Interviewer: The target is the terminase small subunit from Deinococcus, possibly just one domain of it: MARTDWGAVRLDFIHDPEKATLKQFCGKRKISYSTASKRSAREDWEAERQTHWQKVERAATEQVAEMQVGVTARDVAQKLSQIQAMKMNALKYAGGLDGADVAYEKPHEAVAAYERLEKLERLILGESTEHIRVDDARQMVSAVIQVIRDEVRDHDTLERITARLISLGPPGGGSADAHRALPN

The starting design is a 67-residue minibinder: MSIRERVRALIEQGRPPSRAVNLVLVELGGKLSPEEKRELAEIIEEIEERWEEVKSDPEKRREFFGQ

Modelled complex:
């Protein structure tokens, strides 16, 4: 009480998050500025405060960087979870299950939606379309053709649609034409 | 052959579980008996539970999708 604990005063000054000047700090605590100034100069209070807050700032920067990585990873997992939920809902509707509250008008639309969701899923996973397996491509074309056969009654319309879908498929892409340079 | 047996055969051929289900539904034309609907619901629930187990692990996710 009668004596100031200058060790505690020193630590409180160094750790002061407001970084008050020594004069302001002493005024708030009703401490002799003259005595504190002499001790600060002798014991390097300002240099120690600078060192302390540089360490804190570095640690905070590292923590923010770690949080940003965690947010990015969570965002990818959340997108995949949303797509998976939509795929399961499409399967429930296509199978006629109760509890598939759905915007689809017909079961084949749910099957088609499932297939589009699989493509989006592959894009999110970073899968290159250049490495799509031939079997996967054939199944995609087959599933699209089957949906169209189920819905289209007019033979001429069906024939035109089927021809267009086959032309969009992966099959016989001309490898000779692929040697032509594309813009970088 | 039951829906579960059809799905299992496709999974053993290397198809991801949800794709195997979709392929079976395409083959059946979307018309399922009450028993087949019950089997489908059980299979979908199993797939949903498996997804929840693996969704945070990138390596297990790739296996789940057949990568």
């Amino acid at each position: 009480m009668a004596r100031t604990d200058w060790g505690a005063v020193r630590l409180d000054f160094i750790h002061d998050p407001e970084k008050a000047t020594l004069k302001q700090f002493c005024g708030k605590r009703k401490i002799s500025y003259s005595t504190a100034s002499k001790r600060s100069a002798r014991e390097d209070w300002e240099a120690e405060r600078q060192t302390h807050w540089q360490k804190v700032e570095r640690a905070a920067t590292e923590q923010v960087a770690e949080m940003q990585v965690g947010v990015t990873a969570r965002d990818v997992a959340q997108k995949l979870s949303q797509i998976q939920a939509m795929k399961m809902n499409a399967l429930k509707y296509a199978g006629g299950l109760d509890g598939a509250d759905v915007a689809y008008e017909k079961p084949h639309e749910a099957v088609a939606a499932y297939e589009r969701l699989e493509k989006l899923e592959r894009l999110i996973l970073g899968e290159s379309t250049e490495h799509i397996r031939v079997d996967d491509a054939r199944q995609m074309v087959s599933a699209v053709i089957q949906v169209i056969r189920d819905e289209v009654r007019d033979h001429d319309t069906l024939e035109r649609i089927t021809a267009r879908l086959i032309s969009l498929g992966p099959p016989g892409g001309g490898s000779a034409d692929a040697h032509r340079a594309l813009p970088n | 052959m039951s829906i579960r047996e059809r799905v299992r055969a496709l999974i053993e051929q290397g198809r991801p579980p949800s794709r195997a289900v979709n392929l079976v539904l395409v083959e059946l034309g979307g018309k399922l008996s009450p028993e087949e609907k019950r089997e489908l619901a059980e299979i979908i629930e199993e797939i949903e539970e498996r997804w929840e187990e693996v969704k945070s692990d990138p390596e297990k996710r790739r296996e789940f999708f057949g990568q």

Where does it sit?

Designer: On a mostly helical surface. Binder helix 2 meets the target's Leu91, Tyr114 and nearby glutamates. Helix 3 runs along the target from Leu80 to the loop at Leu97, and helix 4 reaches Leu125. All structures and binding effects here are computational predictions, with no experimental measurements behind them.

Interviewer: Each mutant is compared with the parent, the best design so far. What does K37Y do?

Designer: Predicted binding is weaker. The binder's Lys37, in helix 3, rests against the target's Gly96 and Leu97. The tyrosine mutant cannot be placed reliably, so its contacts offer no explanation.

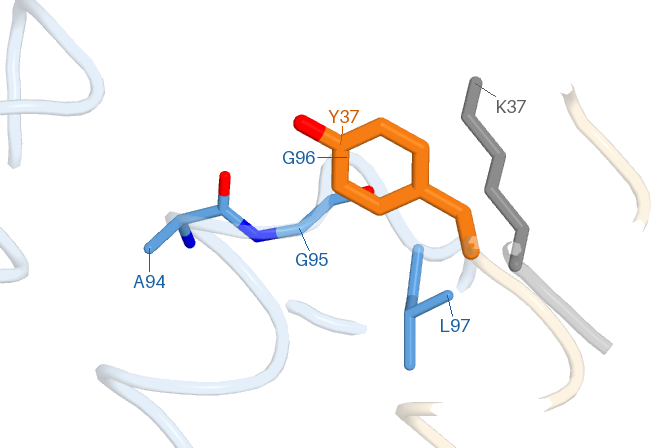
K37Y near target Gly96 and Leu97, with the old side chain gray, the new one orange and target residues blue. In every panel, a dashed line is a polar contact in that particular model; some don't hold up in repeat predictions, and the text doesn't count them.

Interviewer: And K55M, further along helix 3?

Designer: It strengthens predicted binding and becomes the parent. Lys55 only grazes the target's Ala77 and Ser81, whereas methionine settles against Ala77. An uncharged chain probably suits that small nonpolar surface, even though helix 4 loses some contacts.

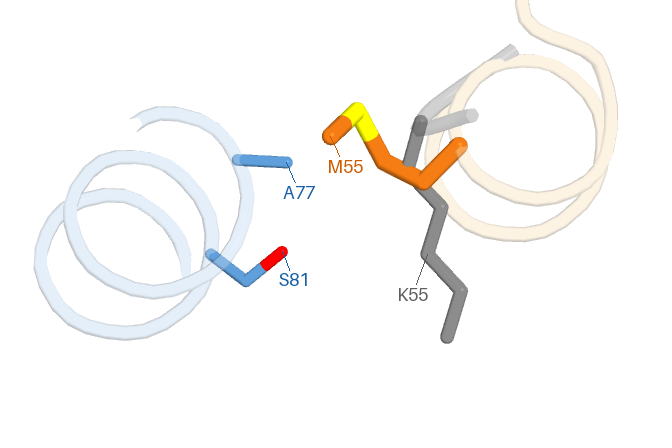
K55M beside target Ala77 and Ser81.

Interviewer: What about L32F, in a binder loop?

Designer: Predicted binding is much weaker. Leu32 just brushes the target's Gly95, and with phenylalanine no dependable binding arrangement emerges.

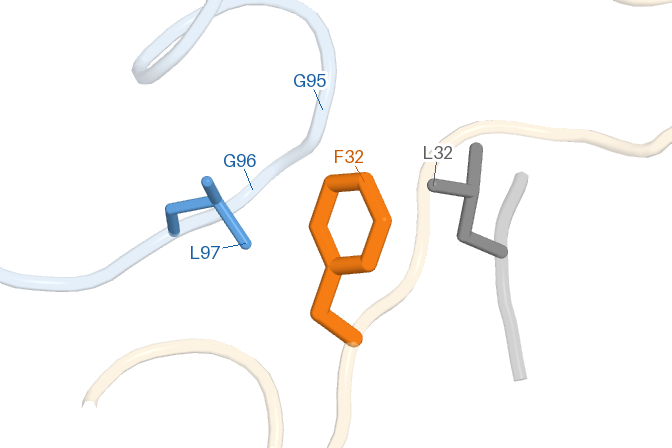
L32F near target Gly95, Gly96 and Leu97.

Interviewer: And L32M?

Designer: Weaker too in the prediction, though less severely, and again the placement is uncertain. Leucine's shape may support the binder's own loop, but that is a guess. Leu32 stays.

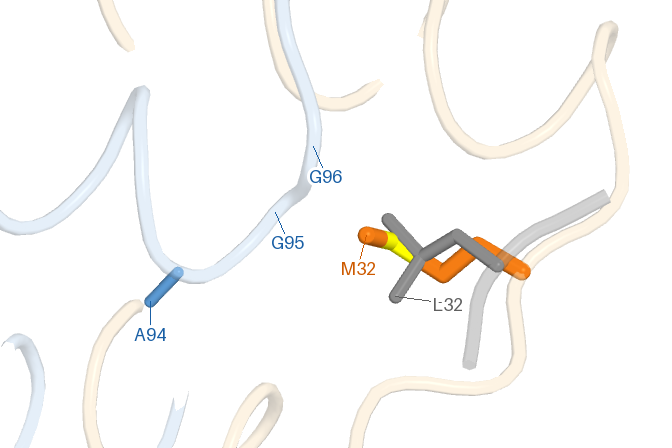
L32M near target Ala94, Gly95 and Gly96.

Interviewer: What happens with Q67I, at the binder's C-terminus?

Designer: Predicted binding is stronger, and this mutant becomes the parent. Gln67 has no lasting contact, while isoleucine lies against the target's Ala73, Val76 and Ala77. That nonpolar patch plausibly anchors the tail.

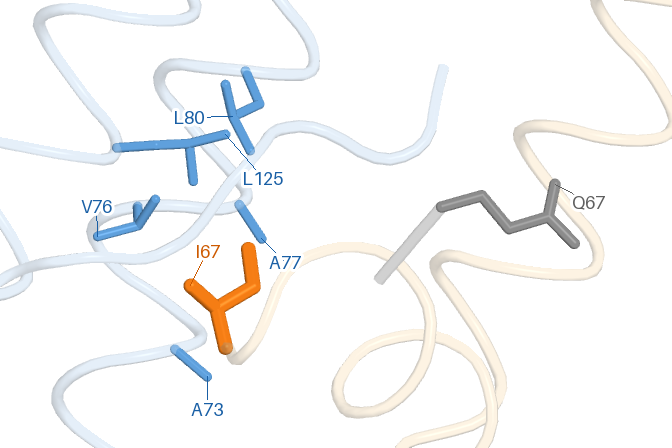
Q67I by target Ala73, Val76 and Ala77.

Interviewer: Next door, G66Q?

Designer: This weakens predicted binding. Neither residue holds on to the target, but binder Ile67 loses target Ala77, and binder Lys37 loses Gly96. Glycine's flexibility may help the tail reach its patch.

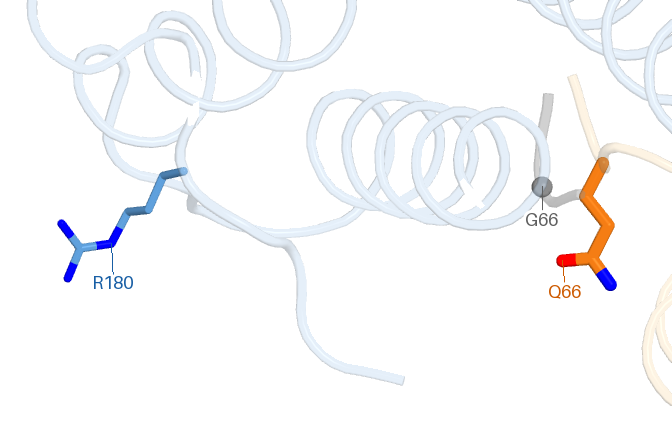
G66Q with target Arg180.

Interviewer: How does W51V fare?

Designer: Far weaker binding is predicted. Trp51, in binder helix 3, spans the target's Leu80, Ser81 and Gln84. Valine reaches only Gln84, and binder Ile67 trades Ala73 for Leu80. The small side chain seems to leave too much of the ring's surface uncovered.

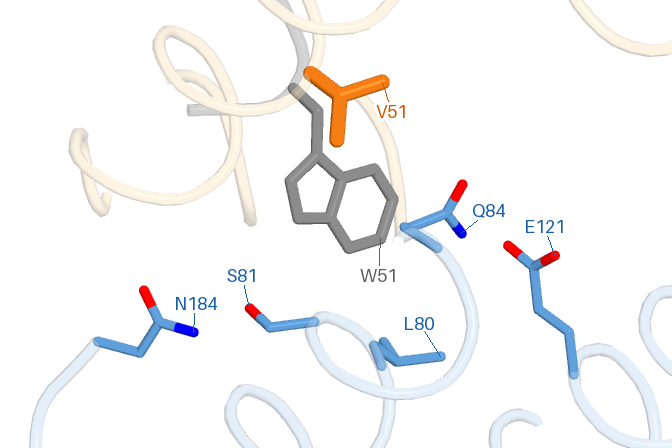
W51V facing target Leu80, Ser81 and Gln84.

Interviewer: What about V26W, L40M, A41N and F65Y together?

Designer: Predicted binding is weaker. Trp26 loses valine's contact with target Val111. Met40 keeps Leu97 but drops Gly95, Asn41 only skims the target, and Tyr65 keeps Leu125 but drops Pro183. The binder shifts, breaking its Glu48 salt bridge to target Lys92 and losing some helix 3 packing. No single substitution can be blamed.

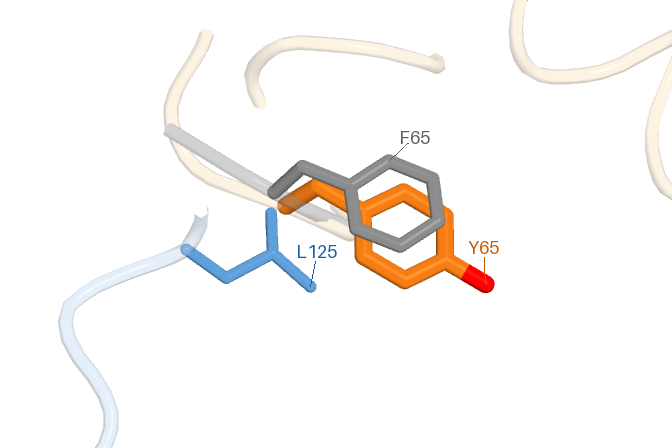
F65Y beside target Leu125.

Interviewer: And the combination R19Y, N22F, K37R and I67Q?

Designer: The prediction is weaker binding. Tyr19 gives up arginine's salt bridges to target Glu115 and Glu118, Gln67 leaves the nonpolar patch, and Arg37 holds Leu97 but not Gly96. Phe22 adds contact with target Val111, and the binder shifts. The lost bridges and tail anchor are plausible causes, but this mutant cannot separate them.

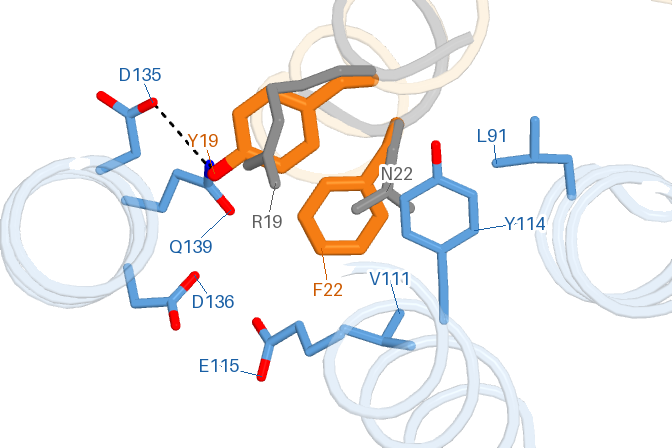
R19Y and N22F near target Leu91, Val111, Tyr114 and Glu115.

Interviewer: What does N22F do alone?

Designer: Predicted binding is stronger, making this the new parent. Asn22, in binder helix 2, touches the target's Leu91 and Tyr114 and hydrogen-bonds to Glu115. Phenylalanine loses that bond but lies against all of them, plus Val111. Covering this largely nonpolar surface apparently outweighs the loss. Binder Ser18 also gains a hydrogen bond to target Lys87, while packing less against Tyr114.

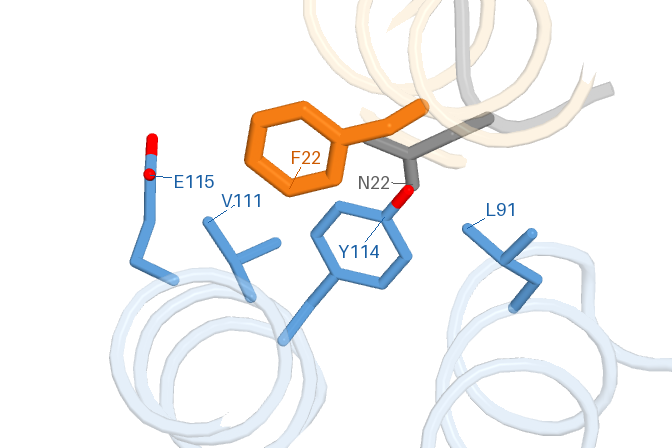
N22F among target Leu91, Val111, Tyr114 and Glu115.

Interviewer: How about P16S, L25I, E45R and K60L?

Designer: Together they give stronger predicted binding, and all carry forward. In this parent, Leu25 of helix 2 touches just target Leu91; isoleucine also reaches Ala94 and Gly95. Ser16 grazes target Asn184, and positions 45 and 60 make no steady contact before or after. Binder Leu32 gains Gly95, while Leu40 loses its contacts and Lys37 loses Gly96. Ile25's wider packing may help, but its share is untested.

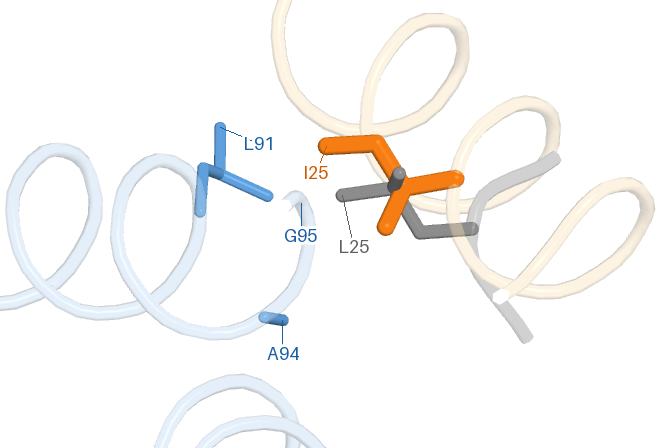
L25I against target Leu91, Ala94 and Gly95.

Interviewer: Back at position 51, what does W51M do?

Designer: It weakens predicted binding. Like valine, methionine retains only target Gln84, losing Leu80 and Ser81, including the ring's hydrogen bond to that serine. Being nonpolar does not appear to be enough here.

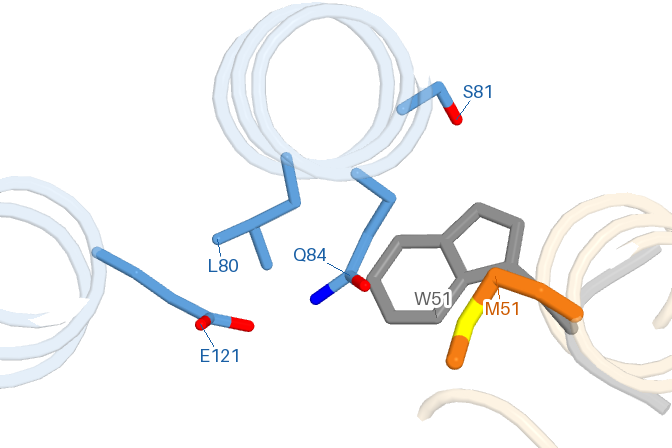
W51M facing target Leu80, Ser81 and Gln84.

Interviewer: And R19M, in helix 2?

Designer: Binding is predicted to be weaker. The backbone hydrogen bond to target Tyr114 survives, and methionine leans on Tyr114 and Glu118, but the salt bridges to Glu115 and Glu118 are gone. Those acidic residues probably favor a positive partner.

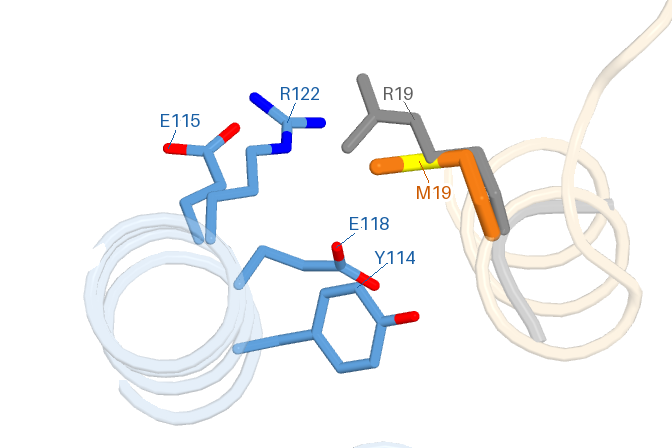
R19M near target Tyr114, Glu115 and Glu118.

Interviewer: What about K37T?

Designer: Predicted binding comes out weaker. Threonine touches target Leu97 just as lysine does, so the contacts don't account for it. Lysine's charge or greater preference for helices might matter.

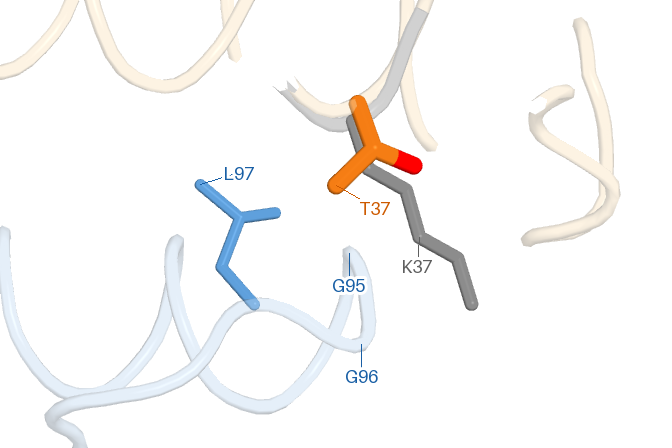
K37T beside target Gly95, Gly96 and Leu97.

Interviewer: And P17H, at the start of helix 2?

Designer: Predicted binding is about the same, so the parent stays. Histidine loses proline's contact with target Asn184, suggesting that contact contributes little.

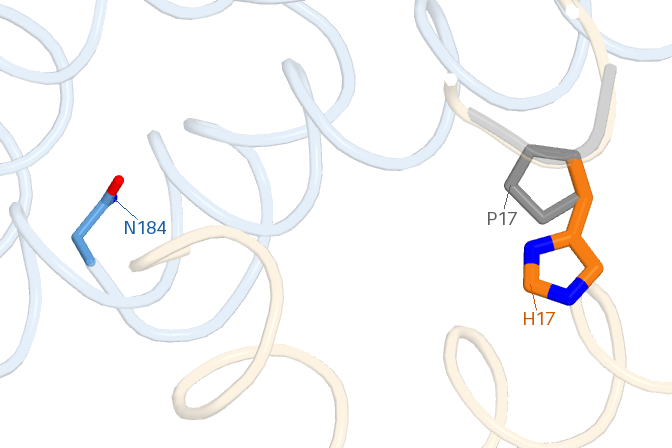
P17H near target Asn184.

Interviewer: What does K37R do by itself?

Designer: It leaves predicted binding essentially unchanged, and Lys37 is kept. Arginine preserves the contact with target Leu97, though binder Leu32 slips off Gly95. Taken with tyrosine and threonine, this suggests a preference for a long, positive side chain.

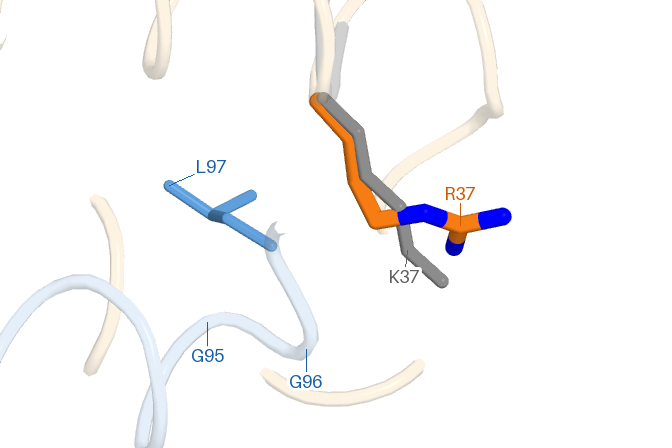
K37R beside target Gly95, Gly96 and Leu97.

Interviewer: How do R15I, S16M, R19L and I67L fare together?

Designer: Predicted binding is far weaker. Leu19 cannot form the salt bridges, and Leu67 keeps target Val76 and Ala77 but loses Ala73. Met16 picks up target His179, position 15 still has no steady contact, and the binder shifts. Losing Arg19 probably contributes, given R19M, but the effects are entangled.

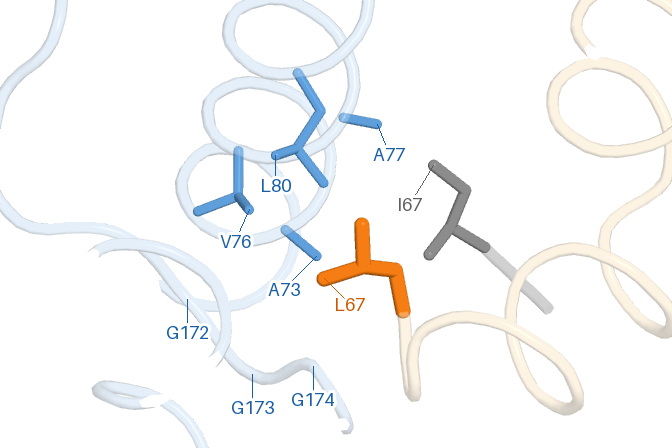
I67L by target Ala73, Val76 and Ala77.

Interviewer: And M55L?

Designer: It makes predicted binding much weaker. Leucine touches more of the target, adding Leu80 and Ser81 to methionine's Ala77. However, binder Trp51 loses those same residues and its hydrogen bond, and meets target Glu121 instead. The branched side chain seems to crowd the tryptophan out.

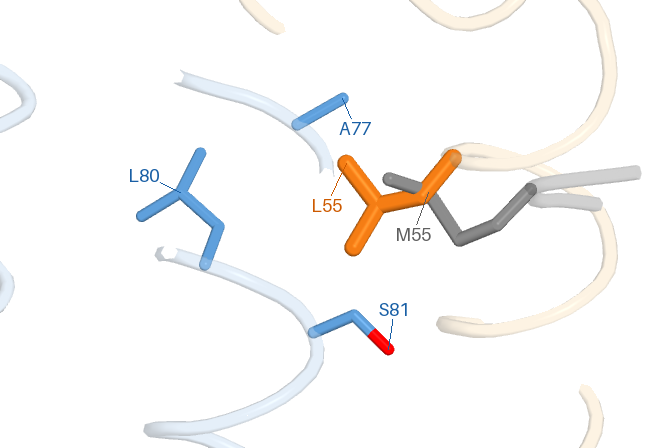
M55L against target Ala77, Leu80 and Ser81.

Interviewer: Which design is best overall?

Designer: The one carrying P16S, N22F, L25I, E45R, K55M, K60L and Q67I. Its predicted binding is far stronger than the starting design's, and its interface is modelled with confidence: MSIRERVRALIEQGRSPSRAVFLVIVELGGKLSPEEKRELAEIIREIEERWEEVMSDPELRREFFGI

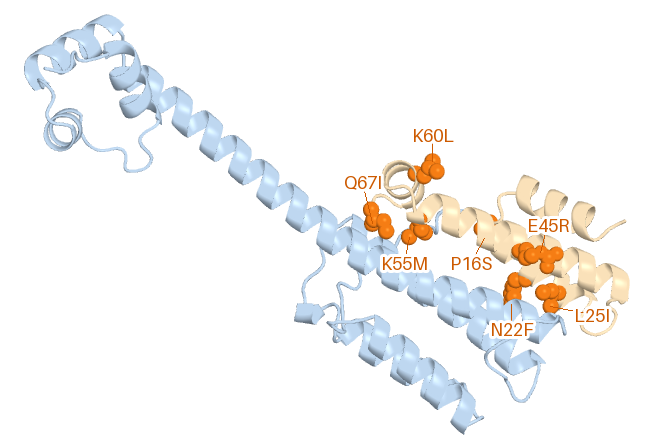
The final complex, with the target pale blue, the binder pale orange and side chains that differ from the start as orange spheres.

Interviewer: What does this target want from a binder?

Designer: The predictions favor nonpolar coverage along its helices, supported by a few polar contacts. On binder helix 2, that means aromatic Phe22 over target Leu91, Val111 and Tyr114, flanked by aliphatic Ile25 and Val26. Positive Arg19 pairs with target Glu115 and Glu118, and Ser18 hydrogen-bonds to Tyr114.

On helix 3, they favor Trp51's broad ring over target Leu80, Ser81 and Gln84, with unbranched Met55 beside it on Ala77. Binder Ile44, Ile47 and Glu48 cover target Met88, and Glu48 pairs with Lys92, although these positions are never varied. Near the target's loop, Leu32 and lysine or arginine at 37 do best. At the tail, flexible Gly66 leads to nonpolar Ile67 on target Ala73, Val76 and Ala77.

The predictions argue against shrinking Trp51, removing Arg19's charge, replacing Leu32 with phenylalanine or methionine, and adding contacts at position 55 that displace the tryptophan.